Tuning a minibinder against a NifU-like protein

The target is a NifU-like protein from Puniceispirillum, involved in Fe-S cluster formation: MDALYQKQILSLAHSARASTLDFTPAYTASCNNPVCGDRVTVSIAIKAEHISDINVAVKGCALCEAGAGLLLESARHEHLDRINALGTSLRAFLDTGNEDEKQPGDETSTQIQVFAPVKPISNRHKCVTLAFDAFDEAIGLFRADRDLVKSP

The starting binder has 91 residues: SEERKERTIRKMERFLKRMMKFILKEAKEELKAKGRISKDQKKQLGKRENSVLALLMRIARRKGYFSKRDMRSLKRLLKRVMRRQAKRDLS

The two are predicted to dock like this:
Amino acid sequence: MDALYQKQILSLAHSARASTLDFTPAYTASCNNPVCGDRVTVSIAIKAEHISDINVAVKGCALCEAGAGLLLESARHEHLDRINALGTSLRAFLDTGNEDEKQPGDETSTQIQVFAPVKPISNRHKCVTLAFDAFDEAIGLFRADRDLVKSP
Amino acid sequence: SEERKERTIRKMERFLKRMMKFILKEAKEELKAKGRISKDQKKQLGKRENSVLALLMRIARRKGYFSKRDMRSLKRLLKRVMRRQAKRDLS
Repeated sequence: MDALYQKQILSLAHSARASTLDFTPAYTASCNNPVCGDRVTVSIAIKAEHISDINVAVKGCALCEAGAGLLLESARHEHLDRINALGTSLRAFLDTGNEDEKQPGDETSTQIQVFAPVKPISNRHKCVTLAFDAFDEAIGLFRADRDLVKSP
Repeated sequence: SEERKERTIRKMERFLKRMMKFILKEAKEELKAKGRISKDQKKQLGKRENSVLALLMRIARRKGYFSKRDMRSLKRLLKRVMRRQAKRDLS
């Protein structure tokens, strides 16, 4: 792995490890990767469909921590739909393998590019995306709460 | 009022089935990779299922038109949906 990518990945992993739960979460979800034993717990607070606060807790490898770090650094104060879109883009990016095609001008795309070295390592893709799986589950709980409460 | 309850129950069943797909994904992956689902995974499944169930029961209580009997019946129904979905997805 290129030394530059290693630094960027480790920086994201550090962000995840430094995260502390210092708010009362509205929704919490955990996901695990049973192949490698990774586990991510995502805790969120939501105001007006924006992530007002987020915590990640990771037990796993540096790639799992880095994926959680990306989520943590990207989500605060963003609309939940934008973070769902980021997760979709990350999964699509990893699924393209060694393709070098880059889309210009998107800061989200730049953040995803950190994981370019993982593209050819298909059995490691789940490590990177696990935090986004947990986030999607937590948002699913929010959407059910919102939609079912408003139902006549 | 019975019509309101029925609509809410149908919506809860649809939502629960969607959430169960997320919850069962990791158990399916473990089953594919290791040929069985570990005790730890079964424990985590139970916790996640209980969280979704607790949310739906809280919503039903907030609606205000489910009696105590209705709430017990709803809980049993939702547990059956979860068990059926798990059998379907993990077979």

The target site combines a helical stretch from K126 to K150, strand residues S30 to N32 and R39, and loop residues P34, V35, S151 and P152. Nobody measured binding here; every structure and outcome is a model's prediction. Each candidate is made from the best design so far, the incumbent, and compared with it. The starting binder has no reliably modelled position on the target.

Q: Does binding survive Q41V and I59T, two helix 2 mutations with no known contacts to lose?

A: No, it is predicted to weaken. The pose stays uncertain, so contacts cannot explain why.

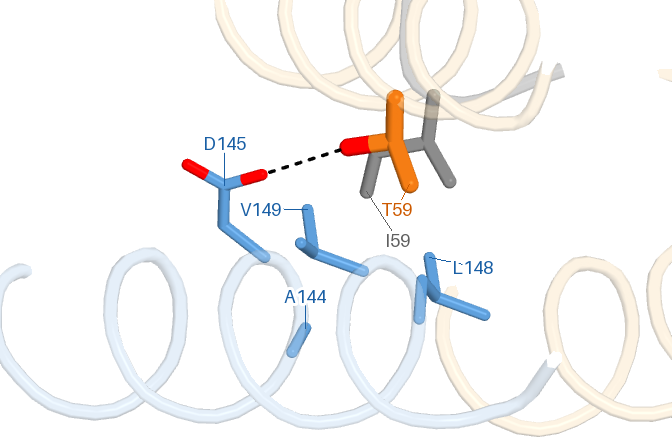
Binder I59T beside target A144, D145, L148 and V149, with the old side chain gray, the new one orange and target residues blue. In every panel, a dashed line is a polar contact in that particular model; the text follows the consensus of the predictions, so the two can differ.

Q: Is R58L, at another unplaced helix 2 residue, worth making?

A: Probably not; predicted binding falls. Leucine removes a positive charge, but there is no dependable pose to interpret.

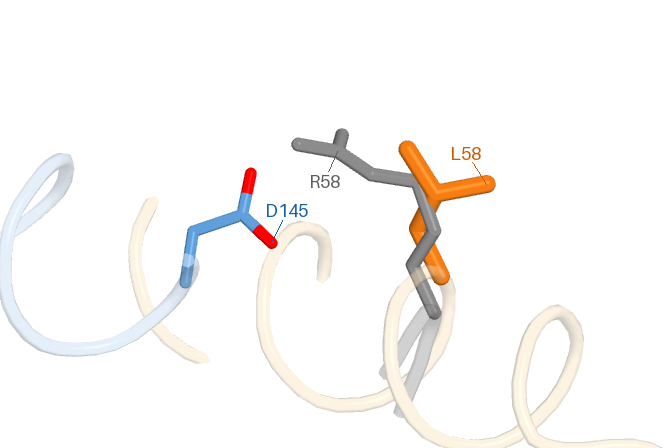
Binder R58L near target D145.

Q: Does K63L, also in helix 2 and without known partners, leave less affinity than the incumbent has?

A: No, about the same is expected. The binder remains unplaced, and the incumbent stays.

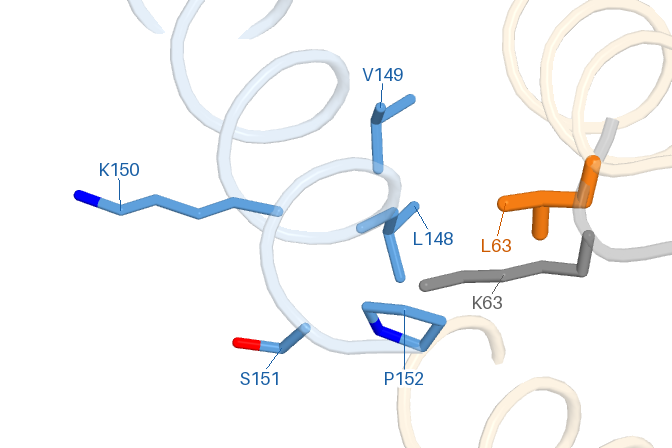
Binder K63L beside target L148 to P152.

Q: Does binding withstand E30L in helix 1 plus D40I in helix 2, neither with established contacts?

A: No, the model has it weakening. Trading two acids for hydrophobic side chains settles no pose, and their effects cannot be separated.

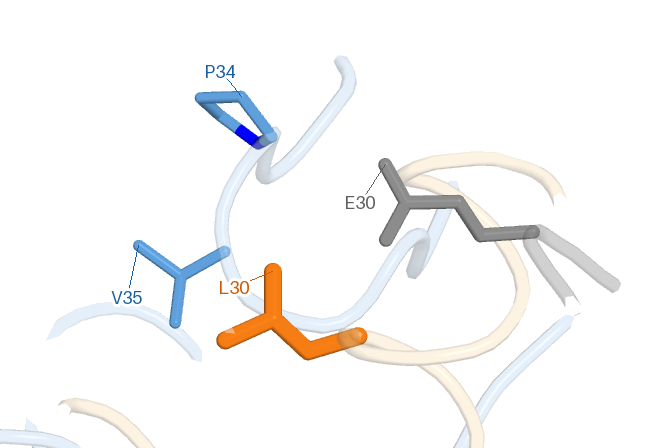
Binder E30L near target P34 and V35, with the old binder laid onto the new pose.

Q: What about R48L, at a helix 2 arginine with no assigned partner?

A: Binding is predicted to drop. The lost charge may matter, though the placement is too doubtful to tell.

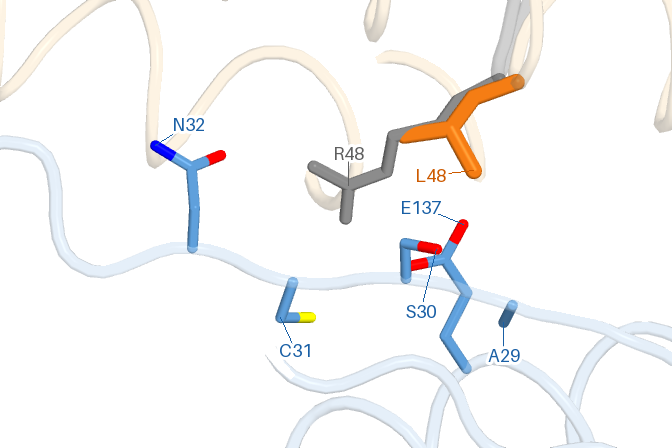
Binder R48L near target A29 to N32 and E137.

Q: Do L56I and K63R, conservative swaps at unplaced helix 2 residues, cost affinity?

A: Yes, the pair retains less in the model. No trustworthy contacts emerge to implicate either mutation.

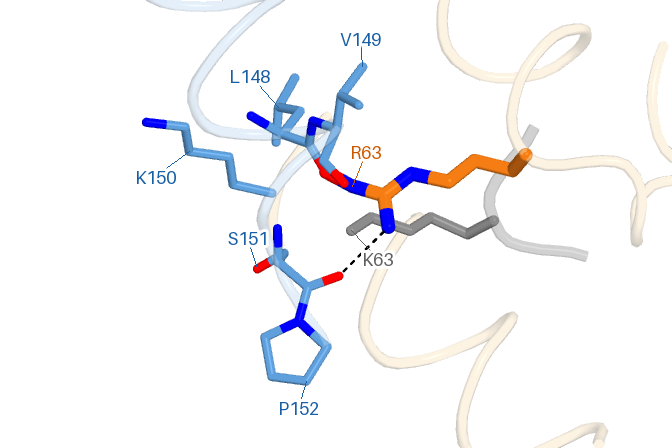
Binder K63R beside target L148 to P152.

Q: Does binding hold up under M19F, at a helix 1 methionine without known contacts?

A: Yes, and the predicted improvement is large. The binder now has a credible pose, with F19 against target E137 and L141. A rigid ring probably covers the leucine and the glutamate's carbon stem better than flexible methionine does. This candidate becomes the incumbent.

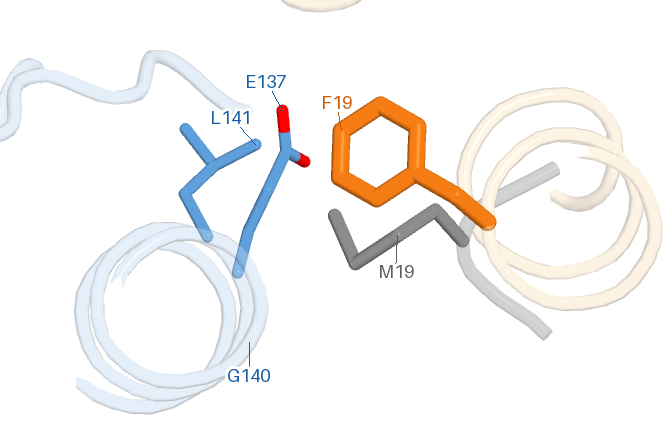
Binder M19F beside target E137, G140 and L141.

Q: Binder F22, in helix 1, rests against target E137. Is F22Y worthwhile?

A: Not for binding; little change is expected. Y22 keeps that contact and hydrogen-bonds to the target's D133 backbone, while binder R4 reaches target P152. The new bond may only repay the cost of taking a hydroxyl out of water. F22 stays.

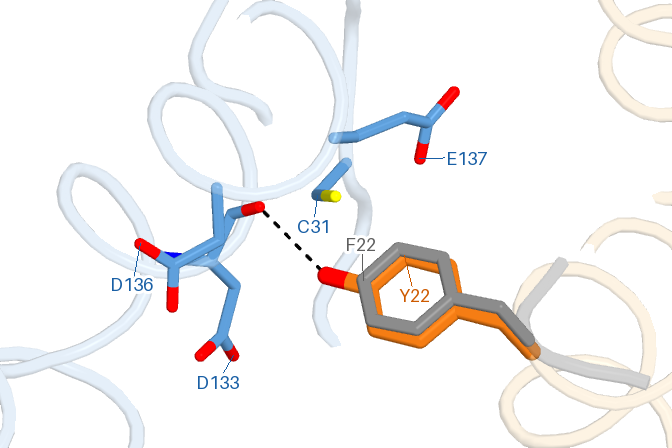
Binder F22Y beside target C31, D133, D136 and E137.

Q: Binder R58 only grazes target D145. Does R58Y retain less affinity?

A: Yes, far less is predicted, and the pose becomes unreliable. So light a contact hardly explains this. Since leucine also fared worse here, the positive charge may help near the acidic target helix.

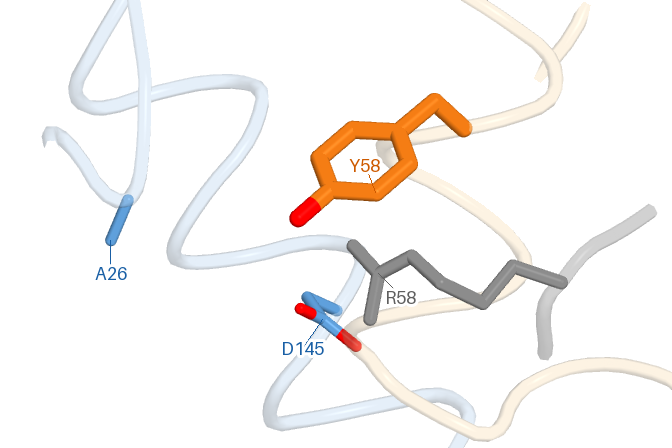
Binder R58Y near target A26 and D145, with the variant laid onto the earlier design's pose.

Q: Binder K63 lies against target V149 and hydrogen-bonds to the backbone of L148, V149 and S151. Does binding survive K63F?

A: No, it weakens in the prediction. F63 touches all three but cannot donate hydrogen bonds. Lysine likely suits the exposed carbonyls at this helix end. Leucine's earlier neutral result came before there was a settled pose to disturb.

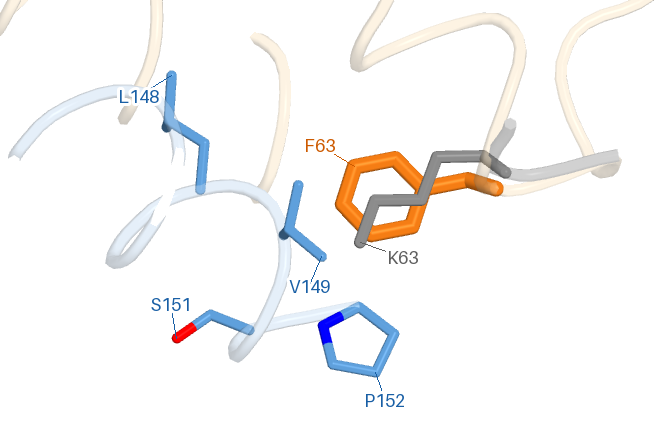
Binder K63F beside target L148, V149, S151 and P152.

Q: In helix 1, binder K11 touches target L148 and hydrogen-bonds to S151; in helix 2, binder S51 has no lasting partner. Are K11R and S51T worth trying together?

A: Probably, yes; a large gain is predicted. R11 keeps the same contacts, and T51 just brushes target L141. Arginine offers more hydrogen-bond donors and threonine an extra methyl, but these small differences do not clearly explain the gain, and neither earns the credit alone. Both join the incumbent.

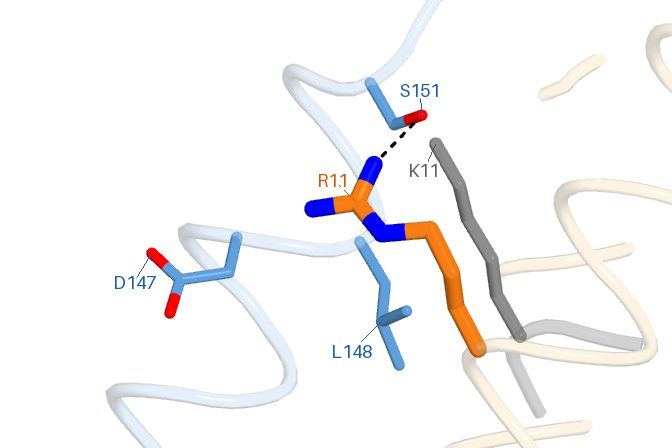
Binder K11R beside target D147, L148 and S151.

Q: Binder T8, in helix 1, skims target P152, and F19 covers target E137 and L141. Does T8M with F19V lower affinity?

A: Yes, sharply, according to the model. Binder M8 and R11 settle against target S151, but V19 makes no steady contact and binder V52 loses target L141. Valine is probably too short to replace the ring, though T8M may contribute.

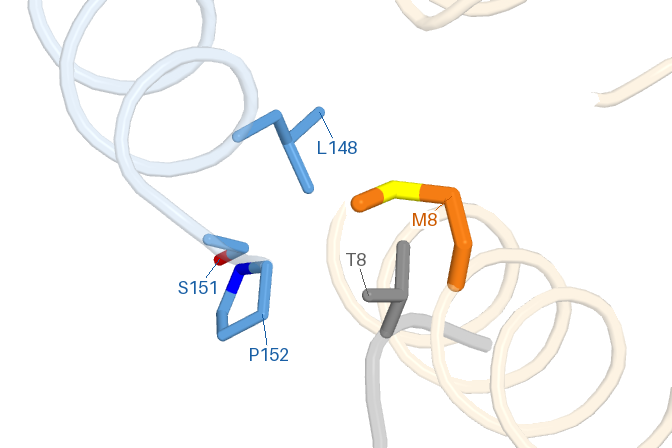
Binder T8M beside target L148, S151 and P152.

Q: Binder I59 nestles against target L148 and V149. Does binding come through I59V intact?

A: Yes, essentially intact by prediction. V59 keeps both contacts and adds target D145, so a smaller branched hydrophobe seems sufficient. The incumbent keeps I59.

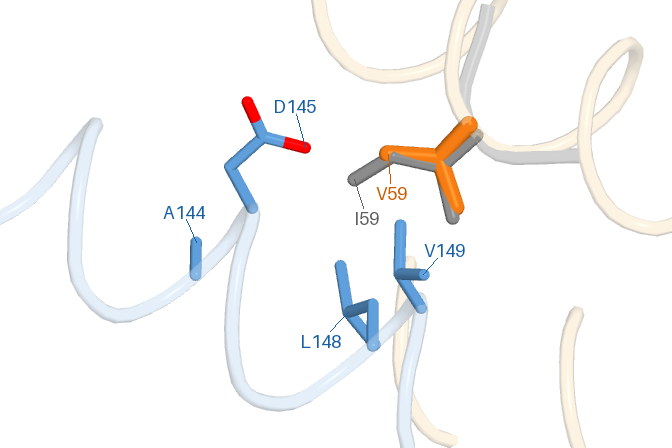
Binder I59V beside target A144, D145, L148 and V149.

Q: Binder R11 engages target L148 and S151, while E26, in helix 1, lies along target C31 and N32 and hydrogen-bonds to the N32 backbone. Is R11A with E26M worth it?

A: Probably not; computed binding falls steeply. A11 scarcely reaches target L148, and binder M12 loses it. M26 touches target N32, P34 and K126, and binder F19 adds target G140. Both mutated positions lose their hydrogen bonds, which the new packing apparently cannot offset.

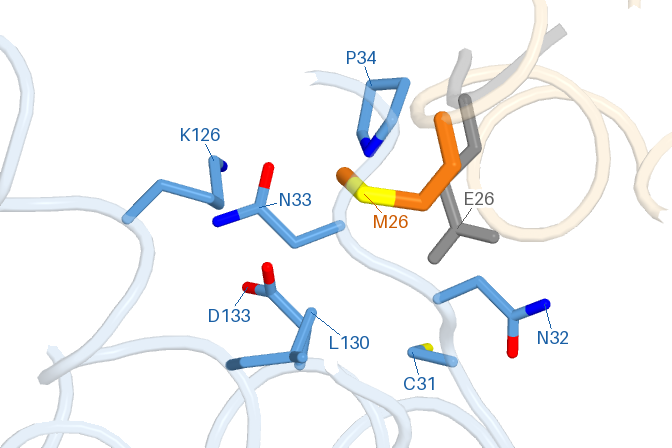
Binder R11A/E26M, showing position 26 beside target C31 to P34, K126, L130 and D133.

Q: Binder I23, in helix 1, leans on target E137, and E26 holds target C31 and N32. Does I23N with E26S retain less affinity?

A: Yes, much less is expected, and the model no longer places the binder confidently. Asparagine gives up hydrophobic surface and serine may fall short of the N32 backbone; either could be responsible.

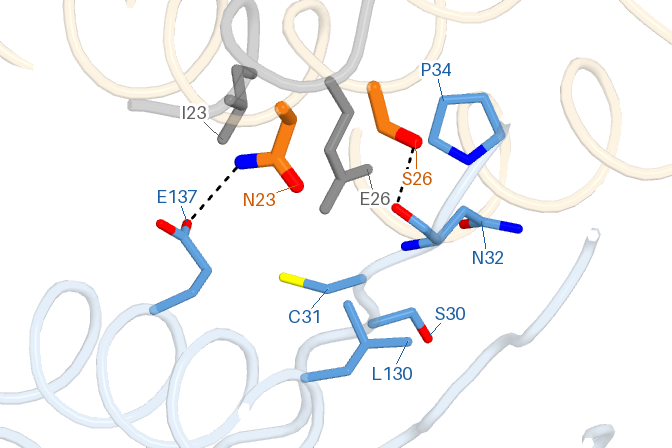
Binder I23N and E26S near target S30 to N32, P34, L130 and E137.

Q: Binder Q44, in helix 2, sits against target R39. Does binding survive Q44H?

A: Yes, and it is predicted to improve. H44 instead meets target S30 and hydrogen-bonds to its backbone, although binder M12 loses target L148. The compact polar ring may fit this strand better than glutamine. The mutation is kept.

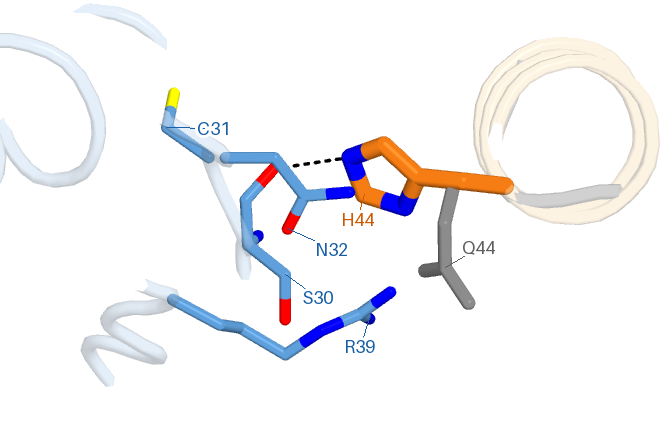
Binder Q44H beside target S30, C31, N32 and R39.

That last candidate is the best overall. It carries K11R, M19F, Q44H and S51T, has a confidently modelled interface, and is predicted to bind far better than the start: SEERKERTIRRMERFLKRFMKFILKEAKEELKAKGRISKDQKKHLGKRENTVLALLMRIARRKGYFSKRDMRSLKRLLKRVMRRQAKRDLS

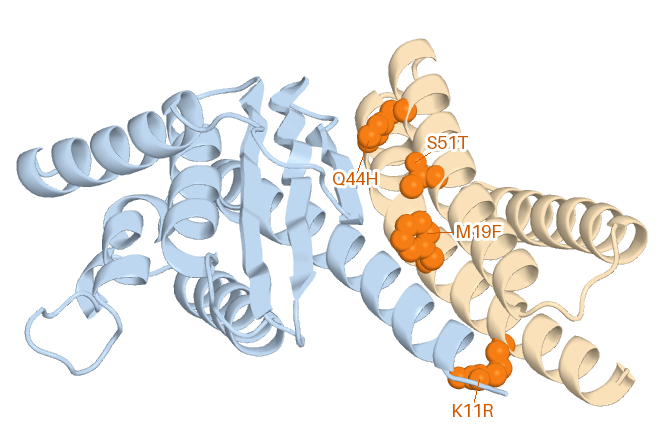
The final complex, with the target pale blue, the binder pale orange and the mutated side chains as orange spheres.

What does this target want? The predictions favor a hydrophobic face along its helix. Phenylalanine at binder position 19, over target E137 and L141, has the clearest support. Binder F15 covers target G140 and A144, F22 and I23 meet E137, and V52, L55 and I59 follow the target helix from L141 to V149. Tyrosine at binder position 22 and valine at 59 appear tolerated.

Around that face, the predictions favor polar side chains that reach the target's backbone: binder R11 to D147, E26 to N32, K34 to P34, H44 to S30, and K63 to L148, V149 and S151. Binder E29 and R48 form salt bridges with target K126 and E137, respectively. Of these, H44 and K63 have the most direct evidence; R11 and E26 change only in pairs, and E29 and K34 are untested.

The predictions argue against replacing binder R48 or R58 with uncharged hydrophobes, or putting a phenyl ring at 63. Less certainly, because the mutations come in pairs, they also discourage shrinking F19 or R11, making I23 polar, or giving up the glutamate at 26.